An antibody Fv against dynein light chain roadblock

The starting design is an antibody Fv that sits across a strand, a loop and a helix of its target, dynein light chain roadblock from jawed vertebrates. All structures and binding outcomes here are computed, and none comes from an experiment.

Target: MVGEAAAVLPGSAEVEETLKRIQSQKGVQGIIVVNSEGIPIKSTMDNSTTIQYAGLMHSFIMKARSTVRDIDPQNDLTFLRIRSKKNEIMVAPDKDYFLIVIQNPTE

Starting design: VH: QVQLVQSGAEVKKPGASVKVSCKASGYTFTDYFIEWVRQAPRQGLEWMGEINLDFGTTRLNQKFKDRVTMTRDTSTSTVYMELSSLRSEDTAVYYCARSGIYIPALYWGQGTLVTVSS VL: DIVMTQTPLSLSVTPGQPASISCRSSQSLLHLKGRNLLYWYLHKPGQPPQLLIYEASNRASGVPDRFSGSGSGTDFTLKISRVEAEDVGVYYCMQLLKTPNTFGGGTKVEIK

Folding the sequences together gives this model.
């Protein structure tokens, strides 16, 4: 799912269709697309939730990316998954954007 | 020009429901959120909730969660707020407002007076 | 819920004189990248509310430069350098940091 992040720019018809398809999948609670600065540019969720997740996840993603690179400068983050009691947050970098998917925890 | 035009004033009895409409024009309807704010007589502003107009996703003030429903019709660029089980303290002017991310409630409707009396 | 406390509850101002309104939040409104999610609205008689200041200190489009916002964290101030007759109304601060969004109790500004 998350590994199918759209290669097109946010706001295009292809991006819209991709977001609709992912959002309709069982267990998906919401999707947020952020740019490299952590600014949300598209969301399937409400404004308050979008702002909260975008801000917090941007800080975490940047740290995870730097950690991977500090361990091996020839490496880079391709996928991040955080599972908690109530949900799972998945992040896939795609060029200049990050796709953040919030979904039910899997077992 | 961005405009939000709300439905007219309503008089309701306790226990009834009211559905207020908010028709948007002058912009791409699904690019923004709509939030609802009310003001009871001689009181301040109270946030009721918001709706993502593209996906229909809502976030409601817990105070109203079981009594308020927010929906939209993208084909008519219209948002609806329905408040059920009306009480006298629900007498208020109800506003819809267009919100972008980080800039909430920039454009407002004219307000809809809902009066709940027996 | 984040409680927003405004002072004073009302101001009576001679035209041309400054006015200052305080807003205090029950918890910090500072968000990532130094953004304060604090907003000021004016509710004039007979009109819907209008946005004056976004993110604590930025004037919304079309808002005169006699309005300025400042503050960070929990303490915020709206200043009007020279009050005019058109500035009469009730001023509200509002936070966007946590649901439910909450408004201050309002500050009524009148002309003496």

Numbering is sequential along each chain, and binder residues carry the prefix VH or VL. In CDR-H2, VH N52 and T57 hydrogen-bond to the target backbone from S43 to M45, while VH D54 forms a salt bridge with target K42. VH F33 rests on target D46 and N47, where the loop enters the helix. CDR-H3, CDR-L1 and CDR-L3 converge on target I51 in that helix. Each round is compared with the best design so far, called the reference.

Round 1 combines VH I101F with VL H31Y. The isoleucine touches target P40 and I51, and the histidine lies against I51 and hydrogen-bonds to its backbone. Predicted affinity rises, and both substitutions enter the reference. The phenylalanine spreads over target P40, I41, S43 and T50, with a backbone hydrogen bond to N47. The tyrosine keeps the histidine's contacts and also reaches the backbone of target G55. Larger rings may cover this surface better, though neither substitution can be credited separately.

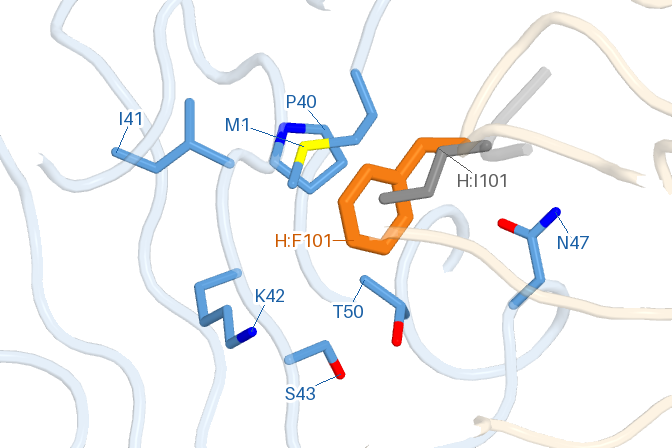
VH I101F near target P40, I41, S43 and T50, with the old side chain gray, the new one orange and target residues blue. These views use one predicted model apiece and draw its polar contacts as dashes; a bond that most other predictions lack is treated as absent in the text.

Round 2 puts leucine at the same positions, as VH F101L and VL Y31L, replacing the rings that meet the target strand and helix. The result is a large predicted loss. The variant cannot be placed reliably on the target, so there are no new contacts to interpret.

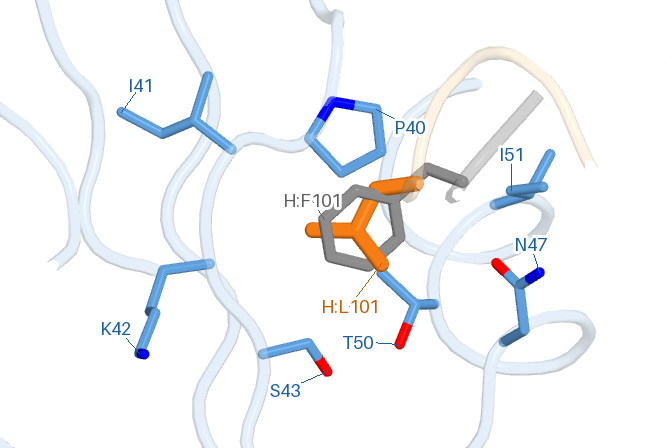
VH F101L beside target P40 to S43, T50 and I51.

Round 3 makes VH I34M in CDR-H1, where the isoleucine has no consistent contact with the target. The substitution is computed to be favorable and is carried forward. Methionine makes no lasting contact either, and VH E50 stops packing against the like-charged target D46. An indirect effect on the shape of the binding site is possible, but the contacts do not establish a cause.

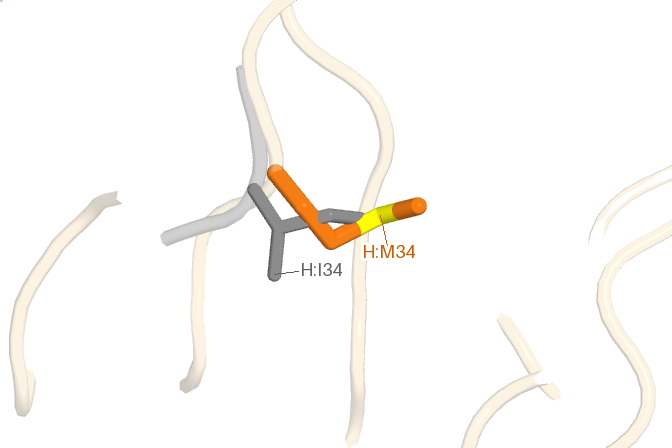
VH I34M, with no target residue near enough to draw.

Round 4 tests VL Y31L alone. In the current reference, the tyrosine lies on target I51 and hydrogen-bonds to its backbone. The modelled interaction gets much weaker. Leucine touches target I51 and Q52 without making that bond, and VH T57 loses its packing with target M45. Nonpolar contact alone seems a poor replacement for a ring bearing a polar group.

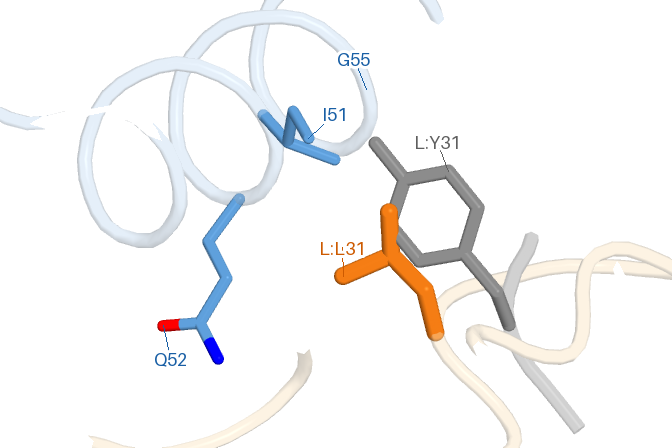
VL Y31L with target I51, Q52 and G55.

Round 5 pairs VH R59K with VL L96E. The arginine rests against target D46 and the leucine against target I51. Predicted affinity falls. Lysine still meets D46, whereas glutamate leaves I51 and hydrogen-bonds to target N47. VH Y102 also shifts from target I51 to I39, and VL T99 loses its bond to target S48. Uncovering the hydrophobic I51 is a plausible cost, although the two substitutions are not separated.

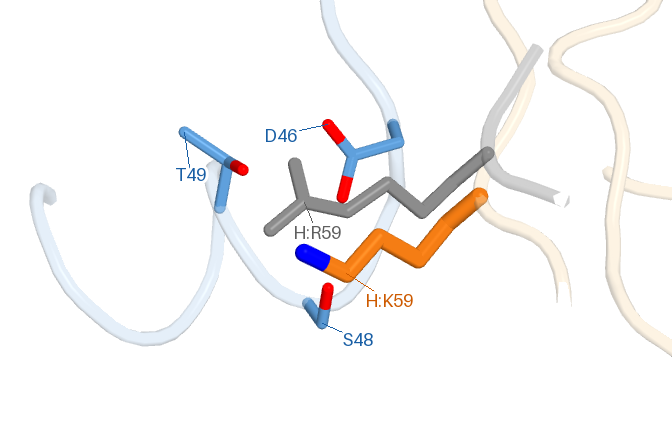
VH R59K near target D46, S48 and T49.

Round 6 introduces VL Y31I, again replacing the tyrosine that packs against and bonds to target I51. This is computed to be strongly unfavorable. Isoleucine touches only target Q52, and VH Y102 loses I51 amid other shifts. Like leucine, isoleucine has neither a ring nor a side-chain hydrogen-bond donor, and either absence could explain both results.

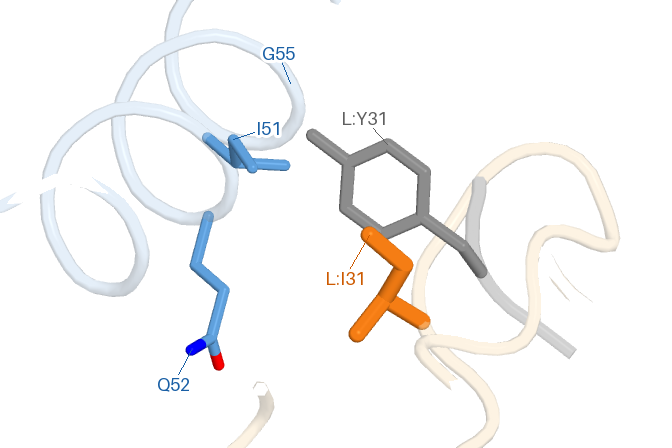
VL Y31I beside target I51, Q52 and G55.

Round 7 reverses a charge with VH D31R, at an aspartate that forms a salt bridge with target K42 in the reference. A predicted loss follows. Arginine finds no stable partner, so the likely cost is the missing bridge, perhaps with added repulsion from the lysine.

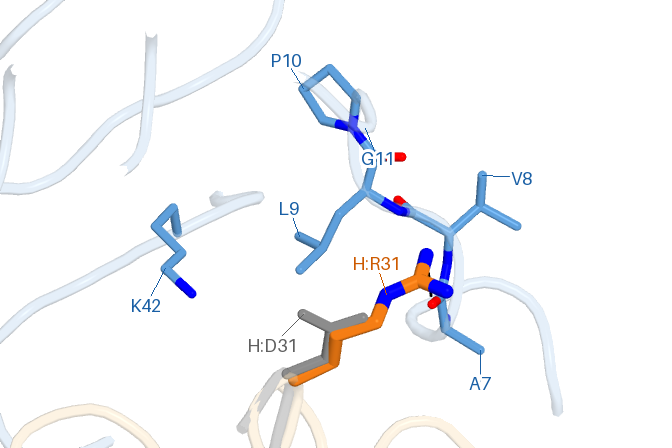
VH D31R with target A7 to G11 and K42.

Round 8 makes VH F33Q, at the ring lying on target D46 and N47. Predicted affinity falls sharply, and no dependable bound arrangement emerges. A flexible, polar glutamine may be unable to replace the ring's flat packing surface, but there are no contacts to confirm this.

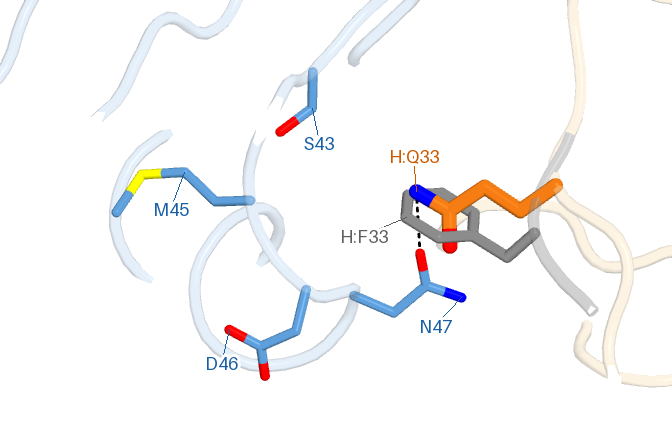
VH F33Q near target S43, M45, D46 and N47.

Round 9 tries VL N101L in CDR-L3. This asparagine bonds to target S48 in the starting design but has no persistent contact in the reference. The modelled interaction gets stronger, and the variant becomes the reference. Leucine itself only grazes S48. However, the backbone of VL L96 gains a hydrogen bond to that serine, and VH F55 moves from target K20 to L19 and S43, while VH E50 and T57 lose some packing. The benefit may come from a small resettling of the interface.

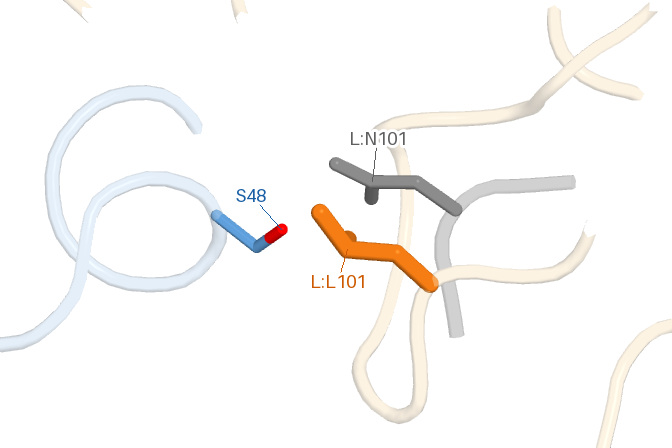
VL N101L next to target S48.

Round 10 combines VH N52L and VL L96F. The asparagine bonds to the backbone of target S43 and M45, while the leucine covers target I51 and bonds through its own backbone to S48. The pair brings a large predicted loss, with no trustworthy model of the complex. Leucine cannot reproduce the asparagine's side-chain bonds, and phenylalanine may crowd the helix, so either could be responsible.

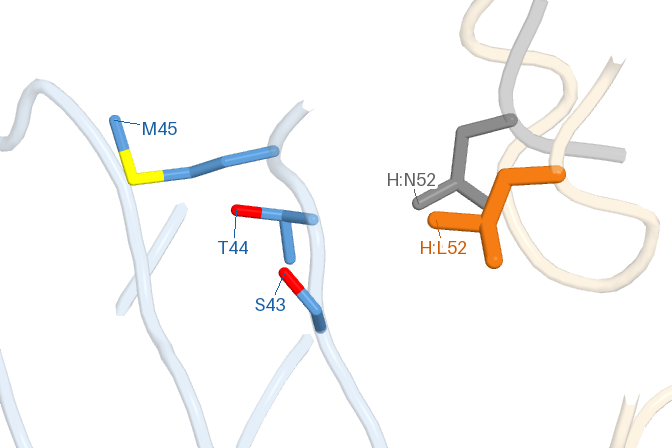
VH N52L alongside target S43, T44 and M45.

Round 11 exchanges isomers through VH I103L and VL L32I, whose original residues touch target V2 and G55, respectively. Predicted affinity is essentially unchanged, and the reference stays. VH L103 lets go of V2, while VL I32 keeps G55 and adds target L56. These positions may tolerate conservative changes, or small effects may cancel.

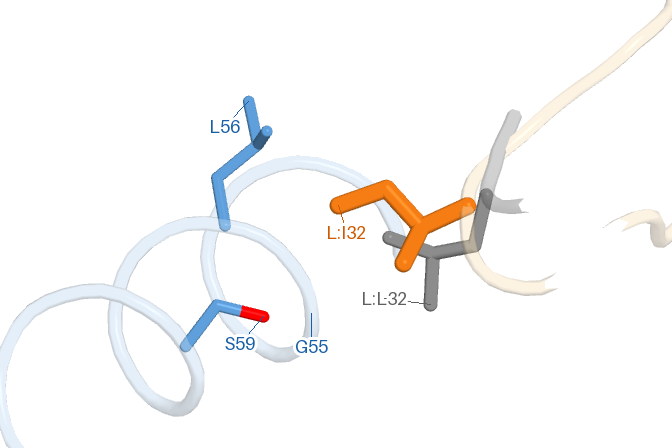
VL L32I with target G55, L56 and S59.

Round 12 makes VL L96Y, at the leucine that meets target I51 and S48. The substitution is computed to be unfavorable. Tyrosine gives up both contacts to pack against and hydrogen-bond with target N47, and VH R59 gains a bond to target T49. As with glutamate in round 5, new polar contacts apparently fail to compensate for leaving I51.

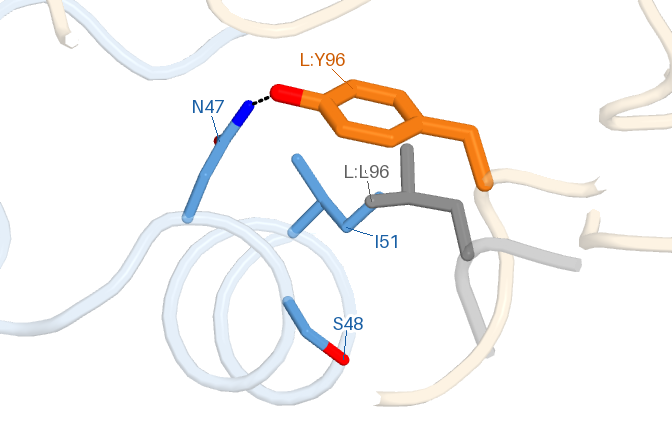
VL L96Y near target N47, S48 and I51.

Round 13 tests VH F101V, where the ring now spans target P40 to S43, T50 and I51. The modelled interaction gets weaker. Valine retains P40 and I51 and makes a backbone bond to target N47, but misses the strand, much as the starting isoleucine does. The bond from VL L96 to target S48 also disappears. This single substitution suggests that the phenylalanine's reach matters in its own right.

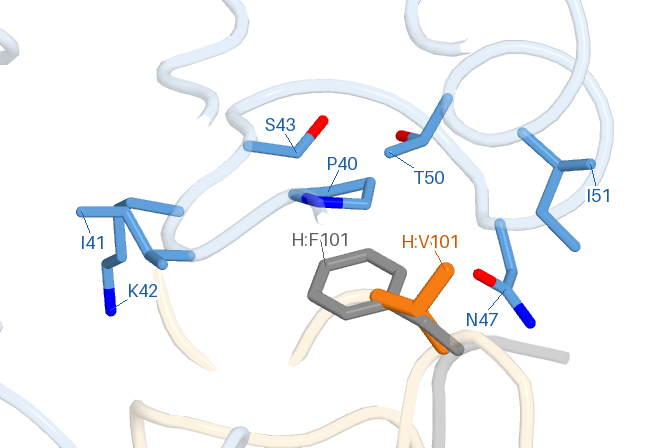
VH F101V with target P40 to S43, N47, T50 and I51.

Round 14 introduces VL L97N at a leucine that only brushes target S48 and Q52. Computed binding stays about level, and the substitution is not kept. The new residue makes a backbone hydrogen bond to Q52. The side chain here probably contributes little.

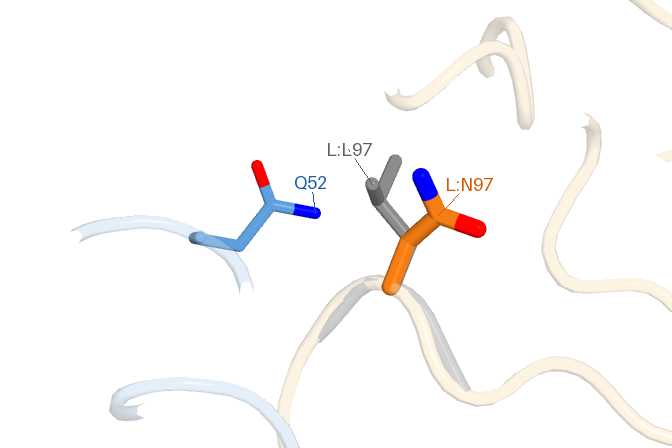
VL L97N beside target Q52.

Round 15 makes VH F33M, returning to the ring over target D46 and N47. Predicted affinity falls, though less steeply than with glutamine. Methionine holds N47 but loses D46, and VH N52 loses its bond to the backbone of target M45. Together, the two variants suggest that hydrophobic character does part of the job and the ring's shape adds to it.

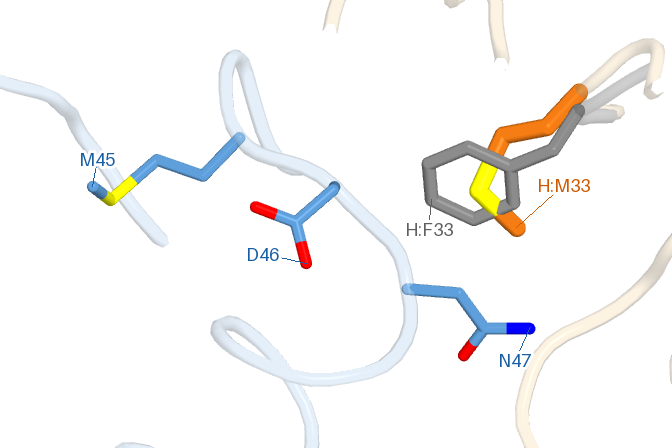
VH F33M near target M45, D46 and N47.

Round 16 pairs VH D31L with VH I103D. In this reference the aspartate only skims target A7, and the isoleucine rests on target V2. The modelled interaction becomes much weaker. Neither new residue holds a contact, and VL L96 loses its bond to target S48. Since leucine at VH 103 also loses V2 without evident cost, that contact is an unlikely explanation. Adding a charge in CDR-H3 or removing one from CDR-H1 may matter more, but the cause is unresolved.

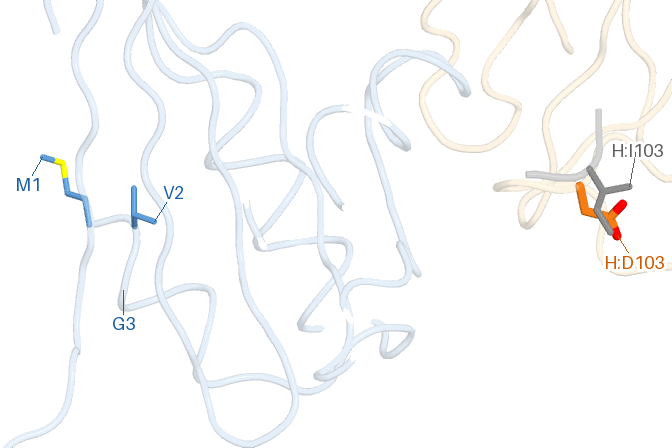
VH I103D with target M1, V2 and G3.

The best design overall is the reference from round 9, carrying VH I34M, VH I101F, VL H31Y and VL N101L. It shows a large predicted gain over the start, with moderate confidence in its modelled interface.

Final design: VH: QVQLVQSGAEVKKPGASVKVSCKASGYTFTDYFMEWVRQAPRQGLEWMGEINLDFGTTRLNQKFKDRVTMTRDTSTSTVYMELSSLRSEDTAVYYCARSGFYIPALYWGQGTLVTVSS VL: DIVMTQTPLSLSVTPGQPASISCRSSQSLLYLKGRNLLYWYLHKPGQPPQLLIYEASNRASGVPDRFSGSGSGTDFTLKISRVEAEDVGVYYCMQLLKTPLTFGGGTKVEIK

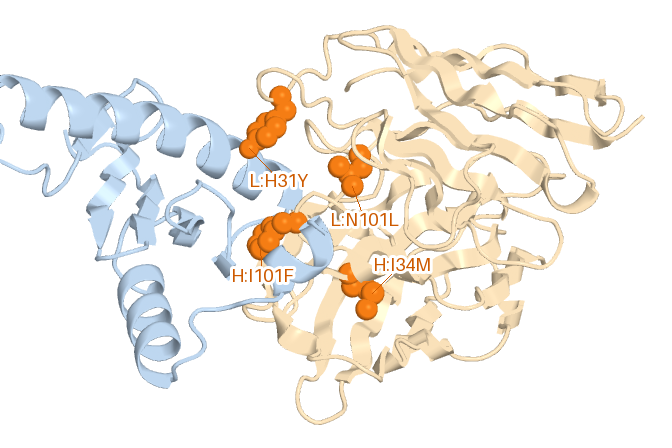
The whole final complex, with the target pale blue, the binder pale orange and side chains that differ from the start as orange spheres.

Against this target, the predictions favor aromatic side chains at three positions: phenylalanine at VH 101 across target P40 and the adjoining strand, phenylalanine at VH 33 over target D46 and N47, and tyrosine at VL 31, hydrogen-bonded to the helix backbone. They favor keeping target I51 covered, with leucine at VL 96 and tyrosine at VH 102 contributing. Polar VH N52 and T57 supply bonds to the target backbone, and acidic VH D54 pairs with target K42, although none of these is tested alone. Methionine at VH 34 and leucine at VL 101 appear to help indirectly. The predictions argue against replacing the three rings with aliphatic or flexible polar side chains, placing a bulky or charged residue at VL 96, or making VH 31 positive near target K42.